Engineer: The binder covers an exposed stretch of beta strands and adjoining loops on a conserved domain protein from Streptococcus parauberis.

The target sequence is MIKMRKLLISGAALTTSLGLMLISDTQTVVAEGQTPAVVAPGPVTGRQVIVTSNYRKDTTIMDIGIQLGADLQGGSQAKINLLDANKQVINTIDYTLASGQGKMTAWFDMKGYPAGQYSIQVTISDRKGNETVEADPFTYPLN

The starting design, an 84-residue minibinder, is NEEILPFDNRNYDEKELADGYQTMGATPDGPYAQPIRGNYSEKKLLKIIARLTGIPESRIKILEIKTKKDYQIVYFRKKDESDQ

Predicted structure:
Amino acid sequence: MIKMRKLLISGAALTTSLGLMLISDTQTVVAEGQTPAVVAPGPVTGRQVIVTSNYRKDTTIMDIGIQLGADLQGGSQAKINLLDANKQVINTIDYTLASGQGKMTAWFDMKGYPAGQYSIQVTISDRKGNETVEADPFTYPLN
Amino acid sequence: NEEILPFDNRNYDEKELADGYQTMGATPDGPYAQPIRGNYSEKKLLKIIARLTGIPESRIKILEIKTKKDYQIVYFRKKDESDQ
Repeated sequence: MIKMRKLLISGAALTTSLGLMLISDTQTVVAEGQTPAVVAPGPVTGRQVIVTSNYRKDTTIMDIGIQLGADLQGGSQAKINLLDANKQVINTIDYTLASGQGKMTAWFDMKGYPAGQYSIQVTISDRKGNETVEADPFTYPLN
Repeated sequence: NEEILPFDNRNYDEKELADGYQTMGATPDGPYAQPIRGNYSEKKLLKIIARLTGIPESRIKILEIKTKKDYQIVYFRKKDESDQ
């Protein structure tokens, strides 16, 4: 059961393809952390980007949490892509984080897309470059 | 009714929005939904949304603005080629 939303700090979710969560969250899906994921405890550092994704309970909405390491908190641009099974971008959320911000959430309502496999790709850009993370694939509709 | 999906508050954690937490949502065809802390005119909200998303103001159609005590939720979509 993918965990969700104790979005106290943002990042409602955890990703399994890259290191995951931070902050005393263990790899459990308890009330606060996330995760079918292997969770790396500790703060997000450097230019690390942590992306988590989970269906919101009893909905067709894919919740996405994004946490940035300290070196990405100088005013980054986030590009959050929804990819289909052929890796084609079929929707995008663009968002400008303020200086000092290290977290945000986003969501895609999947209602209306064809049945199939999908994934989330997040690129965080600043003056020094880009950091791209792709979360594990998920299926719509949820079985 | 399939063309315009009602947004309910479960699509947002309103406490996080009210505490200045940054979030944004999208559907296959829009609308997008963006909370903004403050109480701004539609003209100013359009500029804010354009800055946050990078979408030119001319390509943004605001559909609804829900006003709460300390913030607004702006529902909008990108204009397609057929919008006048």

How do they meet?

Analyst: None of these binders has been made or assayed, so structures and binding effects alike are predictions. The binder's first strand pairs with a target strand, with Gln22, Met24 and Ala26 making backbone hydrogen bonds to target Thr105, Trp107 and Asp109. Binder Met24 also lies against target Ile93 and Tyr95, and a binder loop covers target Trp107. Each design adds binder substitutions to the best so far, the incumbent, and is compared with it.

Engineer: What affinity change is expected for Phe7→Lys with Leu52→Asn?

Analyst: A predicted increase, so this becomes the incumbent. Loop residue 7 leaves target Trp107 and only grazes Asp109. In the second helix, Asn52 keeps leucine's contact with target Tyr95 and its backbone pairing with Thr96. The binder shifts, and its Asp8 gains a salt bridge to target Arg56. That may help, but neither substitution can be credited alone.

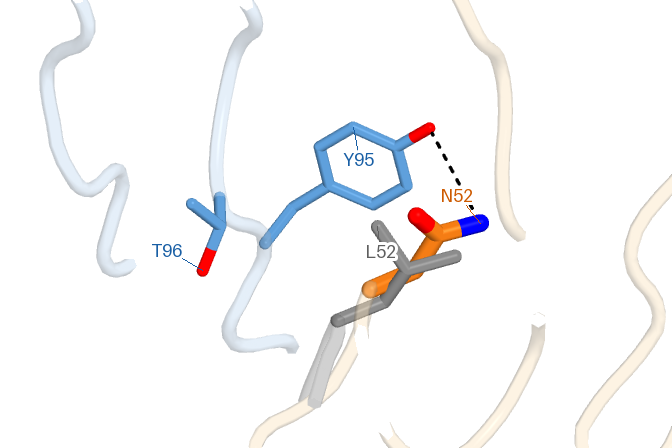
Leu52→Asn, with the old side chain gray, the new one orange, and target Tyr95 and Thr96 blue. In every panel, a dashed line is a polar contact in that particular model; the text counts only contacts that most of the models share.

Engineer: Is Thr23→Phe with Asn52→Lys bad news for binding?

Analyst: Yes, predicted binding suffers badly. In the incumbent, first-strand Thr23 hydrogen-bonds to target Thr105, and Asn52 rests against target Tyr95. Phenylalanine has no hydroxyl for that bond, but the variant cannot be placed reliably on the target, and either substitution could be responsible.

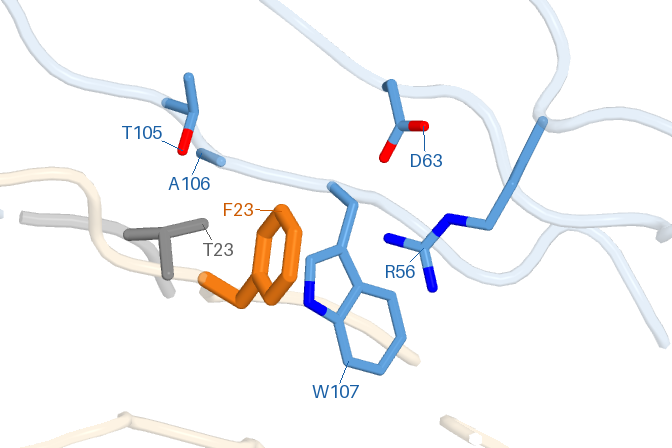
Thr23→Phe, with target Arg56, Asp63, Thr105, Ala106 and Trp107.

Engineer: Is binding diminished with Lys7→Phe and Asp8→Ala?

Analyst: Yes, it is predicted to be greatly diminished. Both sit in a loop, where Lys7 grazes target Asp109 and Asp8 meets target Arg56 and Trp107. Alanine cannot keep the salt bridge, a plausible cost, though no trustworthy arrangement emerges to show the new contacts.

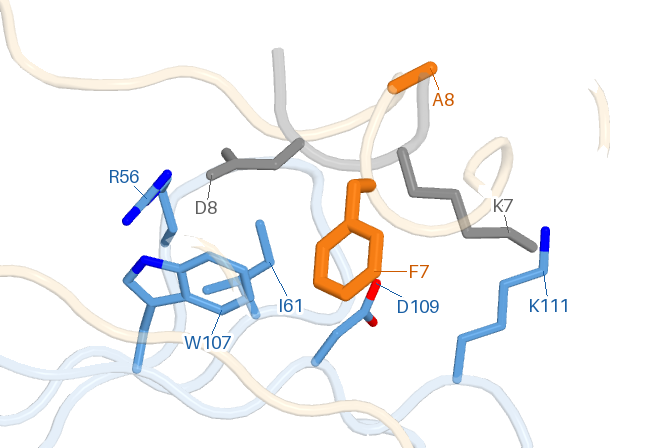
Lys7→Phe and Asp8→Ala, with target Arg56, Ile61, Trp107, Asp109 and Lys111.

Engineer: Would you expect Gly20→Ala with Ala33→Leu to loosen the binder's hold?

Analyst: Yes, the modelled hold loosens sharply. The backbone of loop residue Gly20 hydrogen-bonds to target Gln101, and second-strand Ala33 touches target Trp107. Alanine may restrict the loop, or leucine may crowd the ring. The variant's placement is too uncertain to tell.

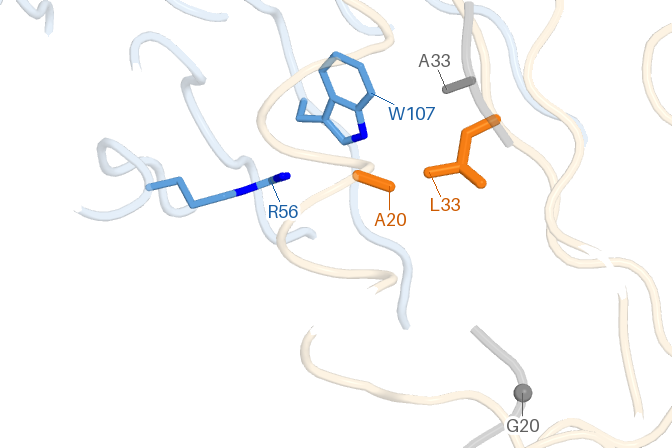
Ala33→Leu and Gly20→Ala laid onto the earlier design's pose, with target Arg56 and Trp107.

Engineer: Predict the consequence of Ala26→Glu with Asn52→Lys for target engagement.

Analyst: Probably far weaker engagement, with no dependable bound structure. First-strand Ala26 nestles against target Ile93 and Phe108, where burying a charge should be costly. However, Lys52 again replaces the asparagine beside target Tyr95, so glutamate cannot take the blame alone.

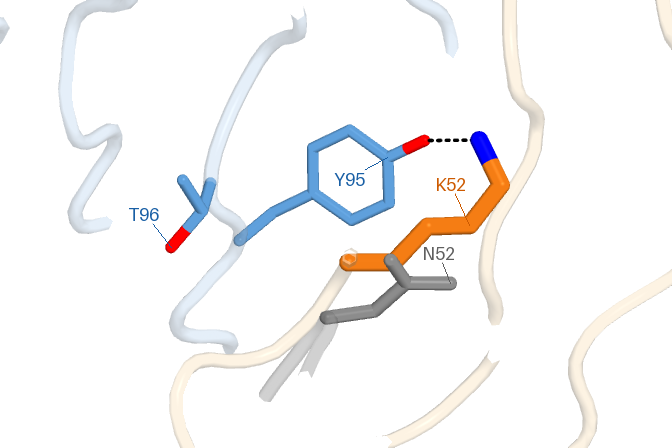
Asn52→Lys, with target Tyr95 and Thr96.

Engineer: What is the expected affinity change for Glu16→Lys?

Analyst: A predicted decrease. Glu16, in the first helix, hydrogen-bonds to target Thr105, whereas lysine finds no lasting partner. The binder moves, and its Asp8 loses the salt bridge to target Arg56. A new backbone hydrogen bond from binder Gln22 to target Thr105 apparently fails to compensate.

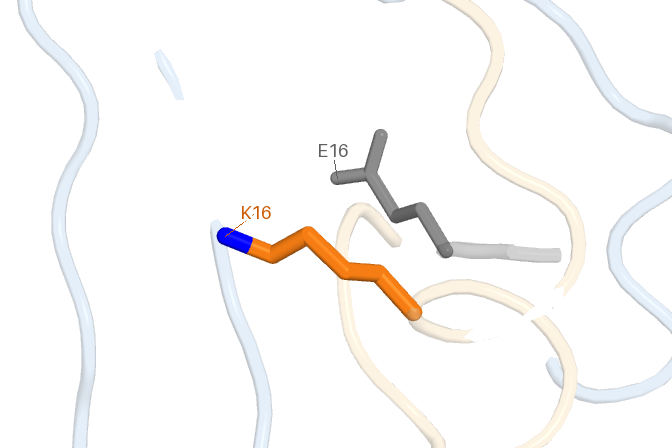
Glu16→Lys, with the old binder laid onto the new pose and no target residue near enough to draw.

Engineer: Is Pro28→Lys with Asn52→Gln bad news?

Analyst: No, the prediction is neutral, and the incumbent stays. Loop residue 28 lies against target Gly112 and Tyr113 either way. In a shifted pose, Gln52 adds hydrogen bonds to target Tyr95 and Thr96. Such bonds need not bring a net gain, since polar groups give up water to form them.

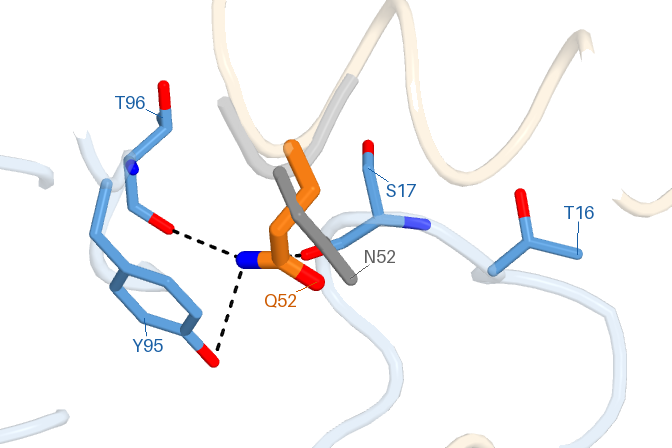
Asn52→Gln, with the old binder laid onto the new pose, and target Thr16, Ser17, Tyr95 and Thr96.

Engineer: Does Lys7→Tyr diminish binding?

Analyst: Yes, computed binding falls. Lysine brushes target Asp109, while tyrosine makes no persistent contact. Losing a loose attraction between opposite charges could matter, but so faint a contact explains little.

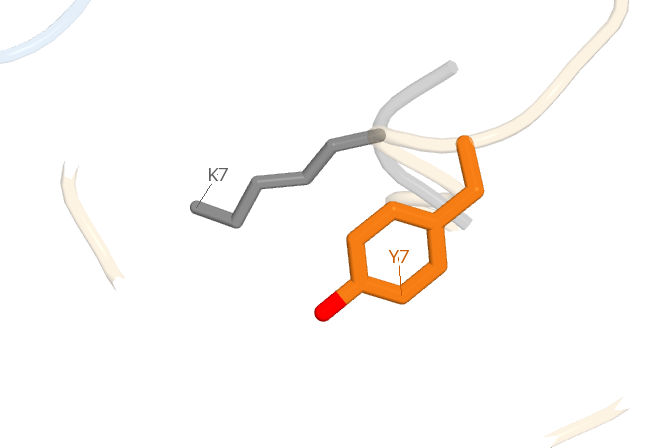
Lys7→Tyr, with the old binder laid onto the new pose and no target residue within drawing range.

Engineer: Would you expect Ala33→Val to loosen the hold?

Analyst: No, it tightens the predicted hold, and Val33 is carried forward. Both side chains touch target Trp107, though the binder repositions. Valine suits strands and offers a little more nonpolar surface, probably fitting the ring better. The earlier leucine may have been too long, but it came with another substitution.

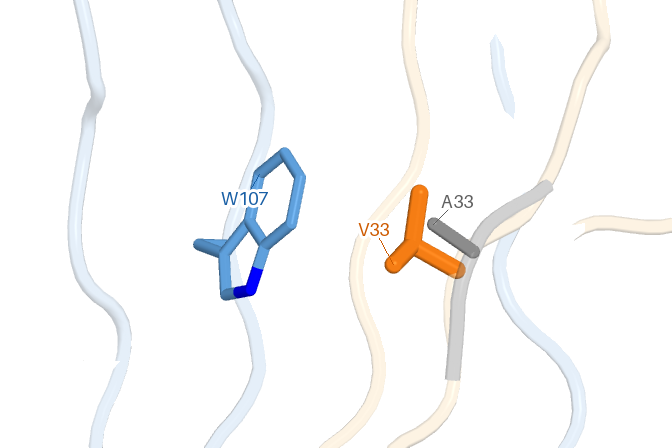
Ala33→Val beside target Trp107, with the old binder laid onto the new pose.

Engineer: Predict what Tyr12→Trp does to engagement.

Analyst: Weaker engagement is expected. Tyr12, in a binder loop, hydrogen-bonds to target Trp107, while its replacement hardly reaches that residue. The larger ring lacks tyrosine's hydroxyl, suggesting that a well-placed polar group matters more here than aromatic area.

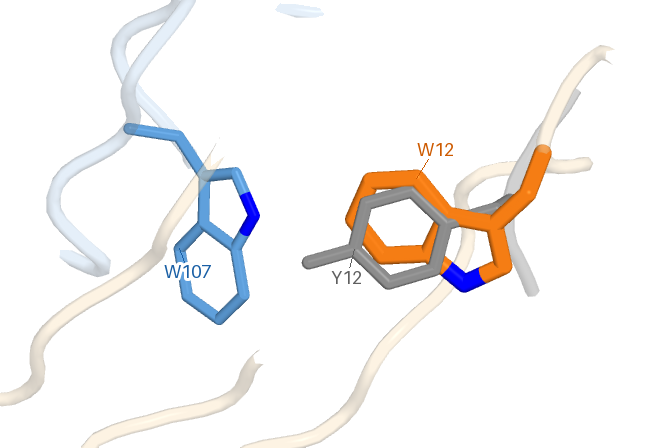
Tyr12→Trp and target Trp107, with the old binder laid onto the new pose.

Engineer: How should affinity change with Asp8→Ile and Pro28→Arg?

Analyst: It is predicted to increase, and both join the incumbent. By now Asp8 has no stable target contact, whereas Ile8 lays a nonpolar side chain against target Trp107. Arg28 keeps proline's contact with target Tyr113, also meets Gly112, and hydrogen-bonds to that glycine's backbone. The pose shifts, bringing binder Tyr21 against target Lys103. Either substitution, or both, could supply the gain.

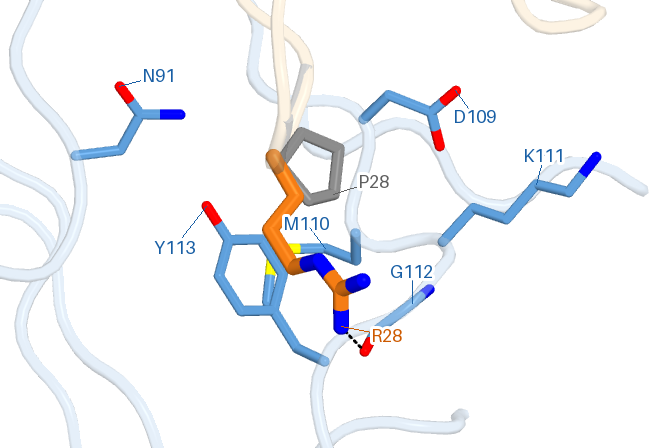
Pro28→Arg, with target Asn91 and Asp109 through Tyr113.

Engineer: Is Lys7→Trp with Arg28→Phe bad news for binding?

Analyst: Yes, modelled binding suffers heavily. Trp7 gives up lysine's light touch on target Asp109 and Lys111. Phe28 still lies against target Gly112 and Tyr113 but cannot make arginine's hydrogen bond. As the binder moves, its Ile8 leaves target Trp107 and its Arg10 leaves target Arg56. The damage may therefore be spread across the interface.

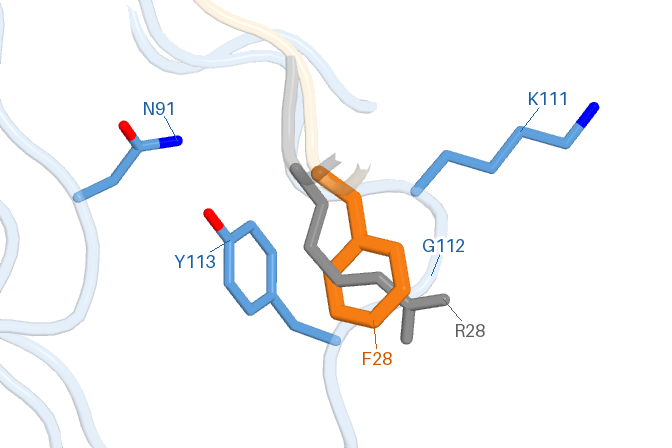
Arg28→Phe, with target Asn91, Lys111, Gly112 and Tyr113.

Engineer: Is binding diminished in the Lys7→Leu variant?

Analyst: Yes, it is predicted to be. Leucine loses the glancing contacts with target Asp109 and Lys111, and binder Arg10 comes off target Trp107. Together with the tyrosine result, this suggests that position 7 is better suited to a flexible, charged side chain than a greasy or aromatic one.

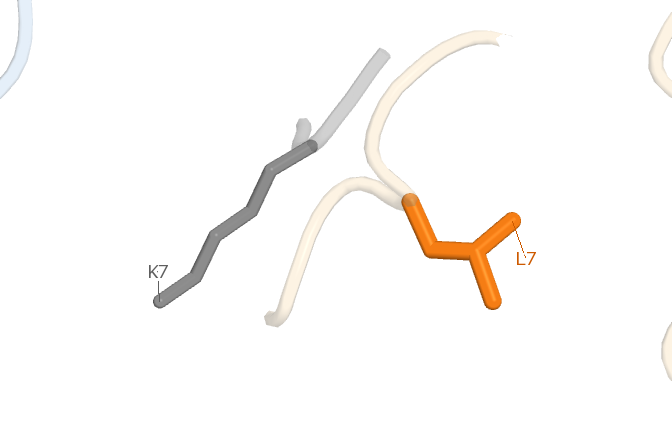
Lys7→Leu, with the old binder laid onto the new pose and no target residue close enough to show.

Engineer: Would Tyr21→Asp with Met24→Ile loosen the hold?

Analyst: No, the computed hold is about unchanged, and neither is kept. Loop residue 21 trades contact with target Lys103 and Thr105 for a backbone hydrogen bond to Tyr95. Ile24 preserves methionine's strand pairing and its nonpolar contact with target Ile93 and Tyr95. That tyrosine loses packing from binder Gln22 and a hydrogen bond that binder Asn52 makes in the incumbent, so gains and losses may cancel.

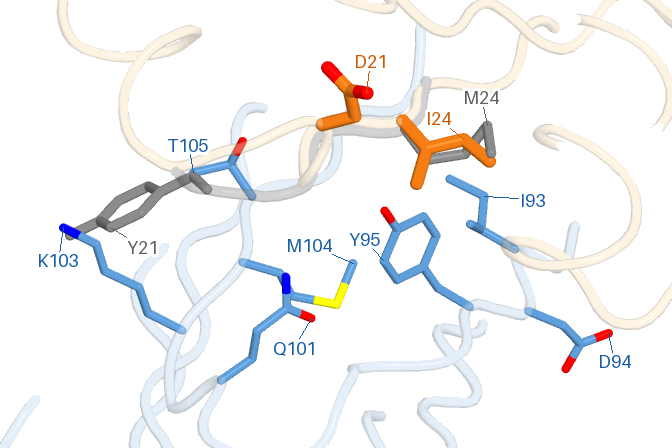
Met24→Ile and Tyr21→Asp, with target residues including Ile93, Tyr95, Lys103 and Thr105.

Engineer: Predict the consequence of Tyr21→Asp with Glu42→Lys.

Analyst: Probably no change in engagement, so the incumbent stands. Asp21 makes the same trade, and position 42, in the second helix, has no settled target contact either way. The binder shifts, its Tyr12 gaining target Ile61 and Asp109, while its Ile8 leaves target Trp107 and its Arg10 leaves target Arg56. Both paired designs suggest that Tyr21 is replaceable.

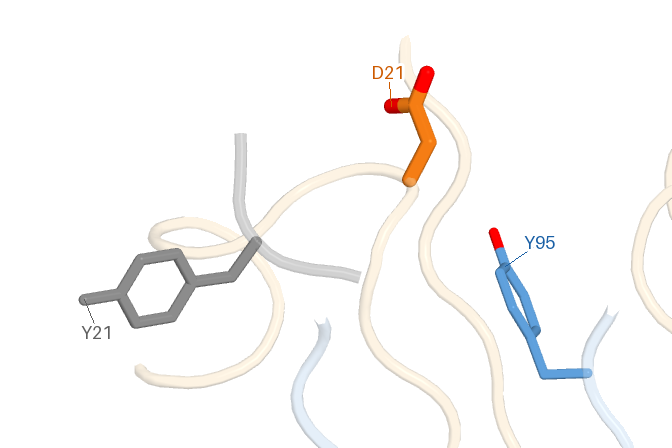
Tyr21→Asp and target Tyr95, with the old binder laid onto the new pose.

Engineer: What affinity change do you expect for Met24→Phe?

Analyst: A large predicted decrease. Phe24 retains the strand pairing and still meets target Ile93 and Tyr95, so its own contacts do not explain the drop. Elsewhere, binder Tyr12 loses target Trp107, and binder Gln34 loses its hydrogen bond to target Tyr95. Perhaps a rigid ring disturbs an interface that accommodates methionine or isoleucine.

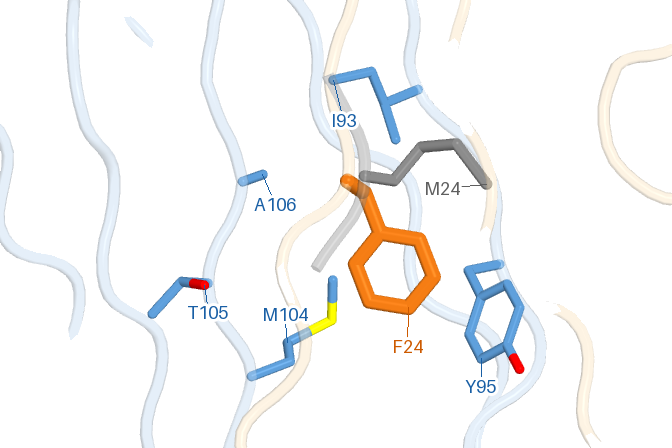
Met24→Phe, with target Ile93, Tyr95, Met104, Thr105 and Ala106.

Engineer: Is Arg51→His with Asn52→Arg bad news?

Analyst: Yes, predicted binding suffers. Position 51, in the second helix, only skims target Thr96 before and after. In a shifted pose, Arg52 keeps the backbone pairing with target Thr96 and leans on Tyr95, but loses asparagine's hydrogen bond to that tyrosine. That is a possible cause, though this design does not separate the substitutions.

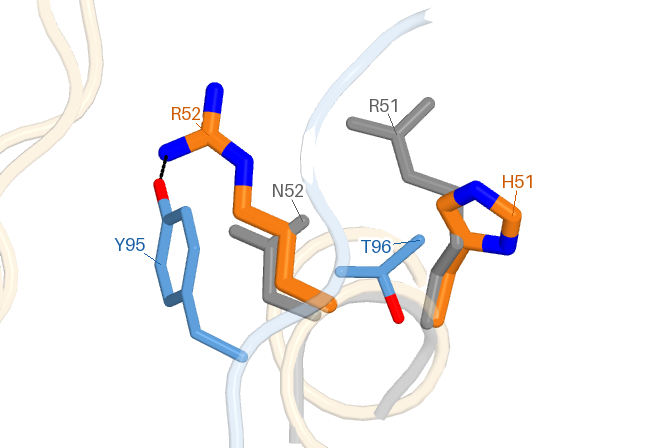
Asn52→Arg and Arg51→His near target Tyr95 and Thr96, with the old binder laid onto the new pose.

Engineer: Is binding diminished by Asn52→Arg alone?

Analyst: Yes, modelled binding is diminished, so arginine suffices for a loss. It again keeps the packing and backbone pairing without the hydrogen bond to target Tyr95. Binder Gln34 and Tyr12 also lose their bonds to target Tyr95 and Trp107, and binder Arg10 leaves target Ile61. A long, positive side chain seems to fit less well than a neutral amide, which is consistent with both Lys52 designs.

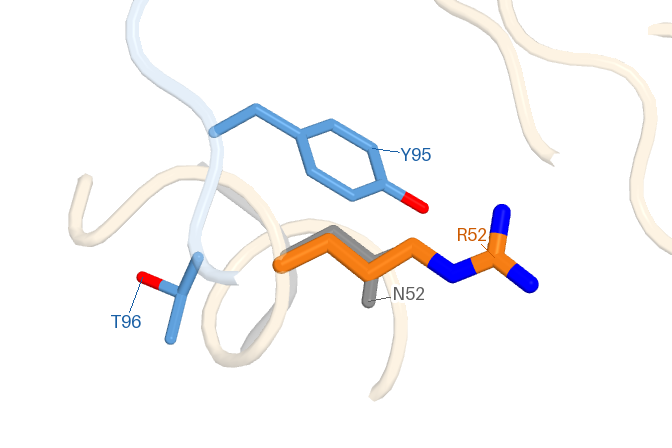
Asn52→Arg, with target Tyr95 and Thr96.

Engineer: Which design comes out best overall?

Analyst: The one carrying Phe7→Lys, Asp8→Ile, Pro28→Arg, Ala33→Val and Leu52→Asn. It is predicted to bind far better than the start, and its interface is modelled with confidence.

Its sequence is NEEILPKINRNYDEKELADGYQTMGATRDGPYVQPIRGNYSEKKLLKIIARNTGIPESRIKILEIKTKKDYQIVYFRKKDESDQ

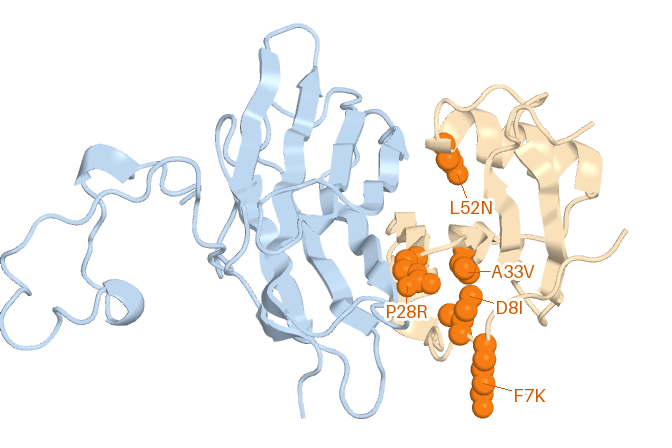
The whole final complex, with the target pale blue, the binder pale orange, and side chains that differ from the start as orange spheres.

Engineer: So what does this target want from a binder?

Analyst: The predictions favor a strand that pairs through binder positions 22, 24 and 26 with target Thr105, Trp107 and Asp109. Methionine suits position 24, over target Ile93 and Tyr95, and isoleucine appears tolerated. Hydrogen-bonding Thr23 and small Ala26 look worth keeping, although each was replaced only alongside Lys52.

Around target Trp107, they favor compact, nonpolar valine at binder position 33 and hydrogen-bonding tyrosine at 12. Isoleucine at 8 covers the same ring and is favored jointly with arginine at 28, which reaches the backbone of target Gly112. Nearby, binder Arg10 forms a salt bridge with target Asp63. Target Tyr95 takes hydrogen bonds from neutral amides at binder positions 22, 34 and 52. Lysine is preferred at 7 despite its scant contact, while 21 and 42 seem permissive.

The predictions argue against phenylalanine at 24, tryptophan at 12, lysine in place of Glu16, aromatic residues or leucine at 7, and arginine, possibly also lysine, at 52. Several of these disturb contacts made by other residues, so a favored side chain both suits its own site and leaves the rest of the interface in place.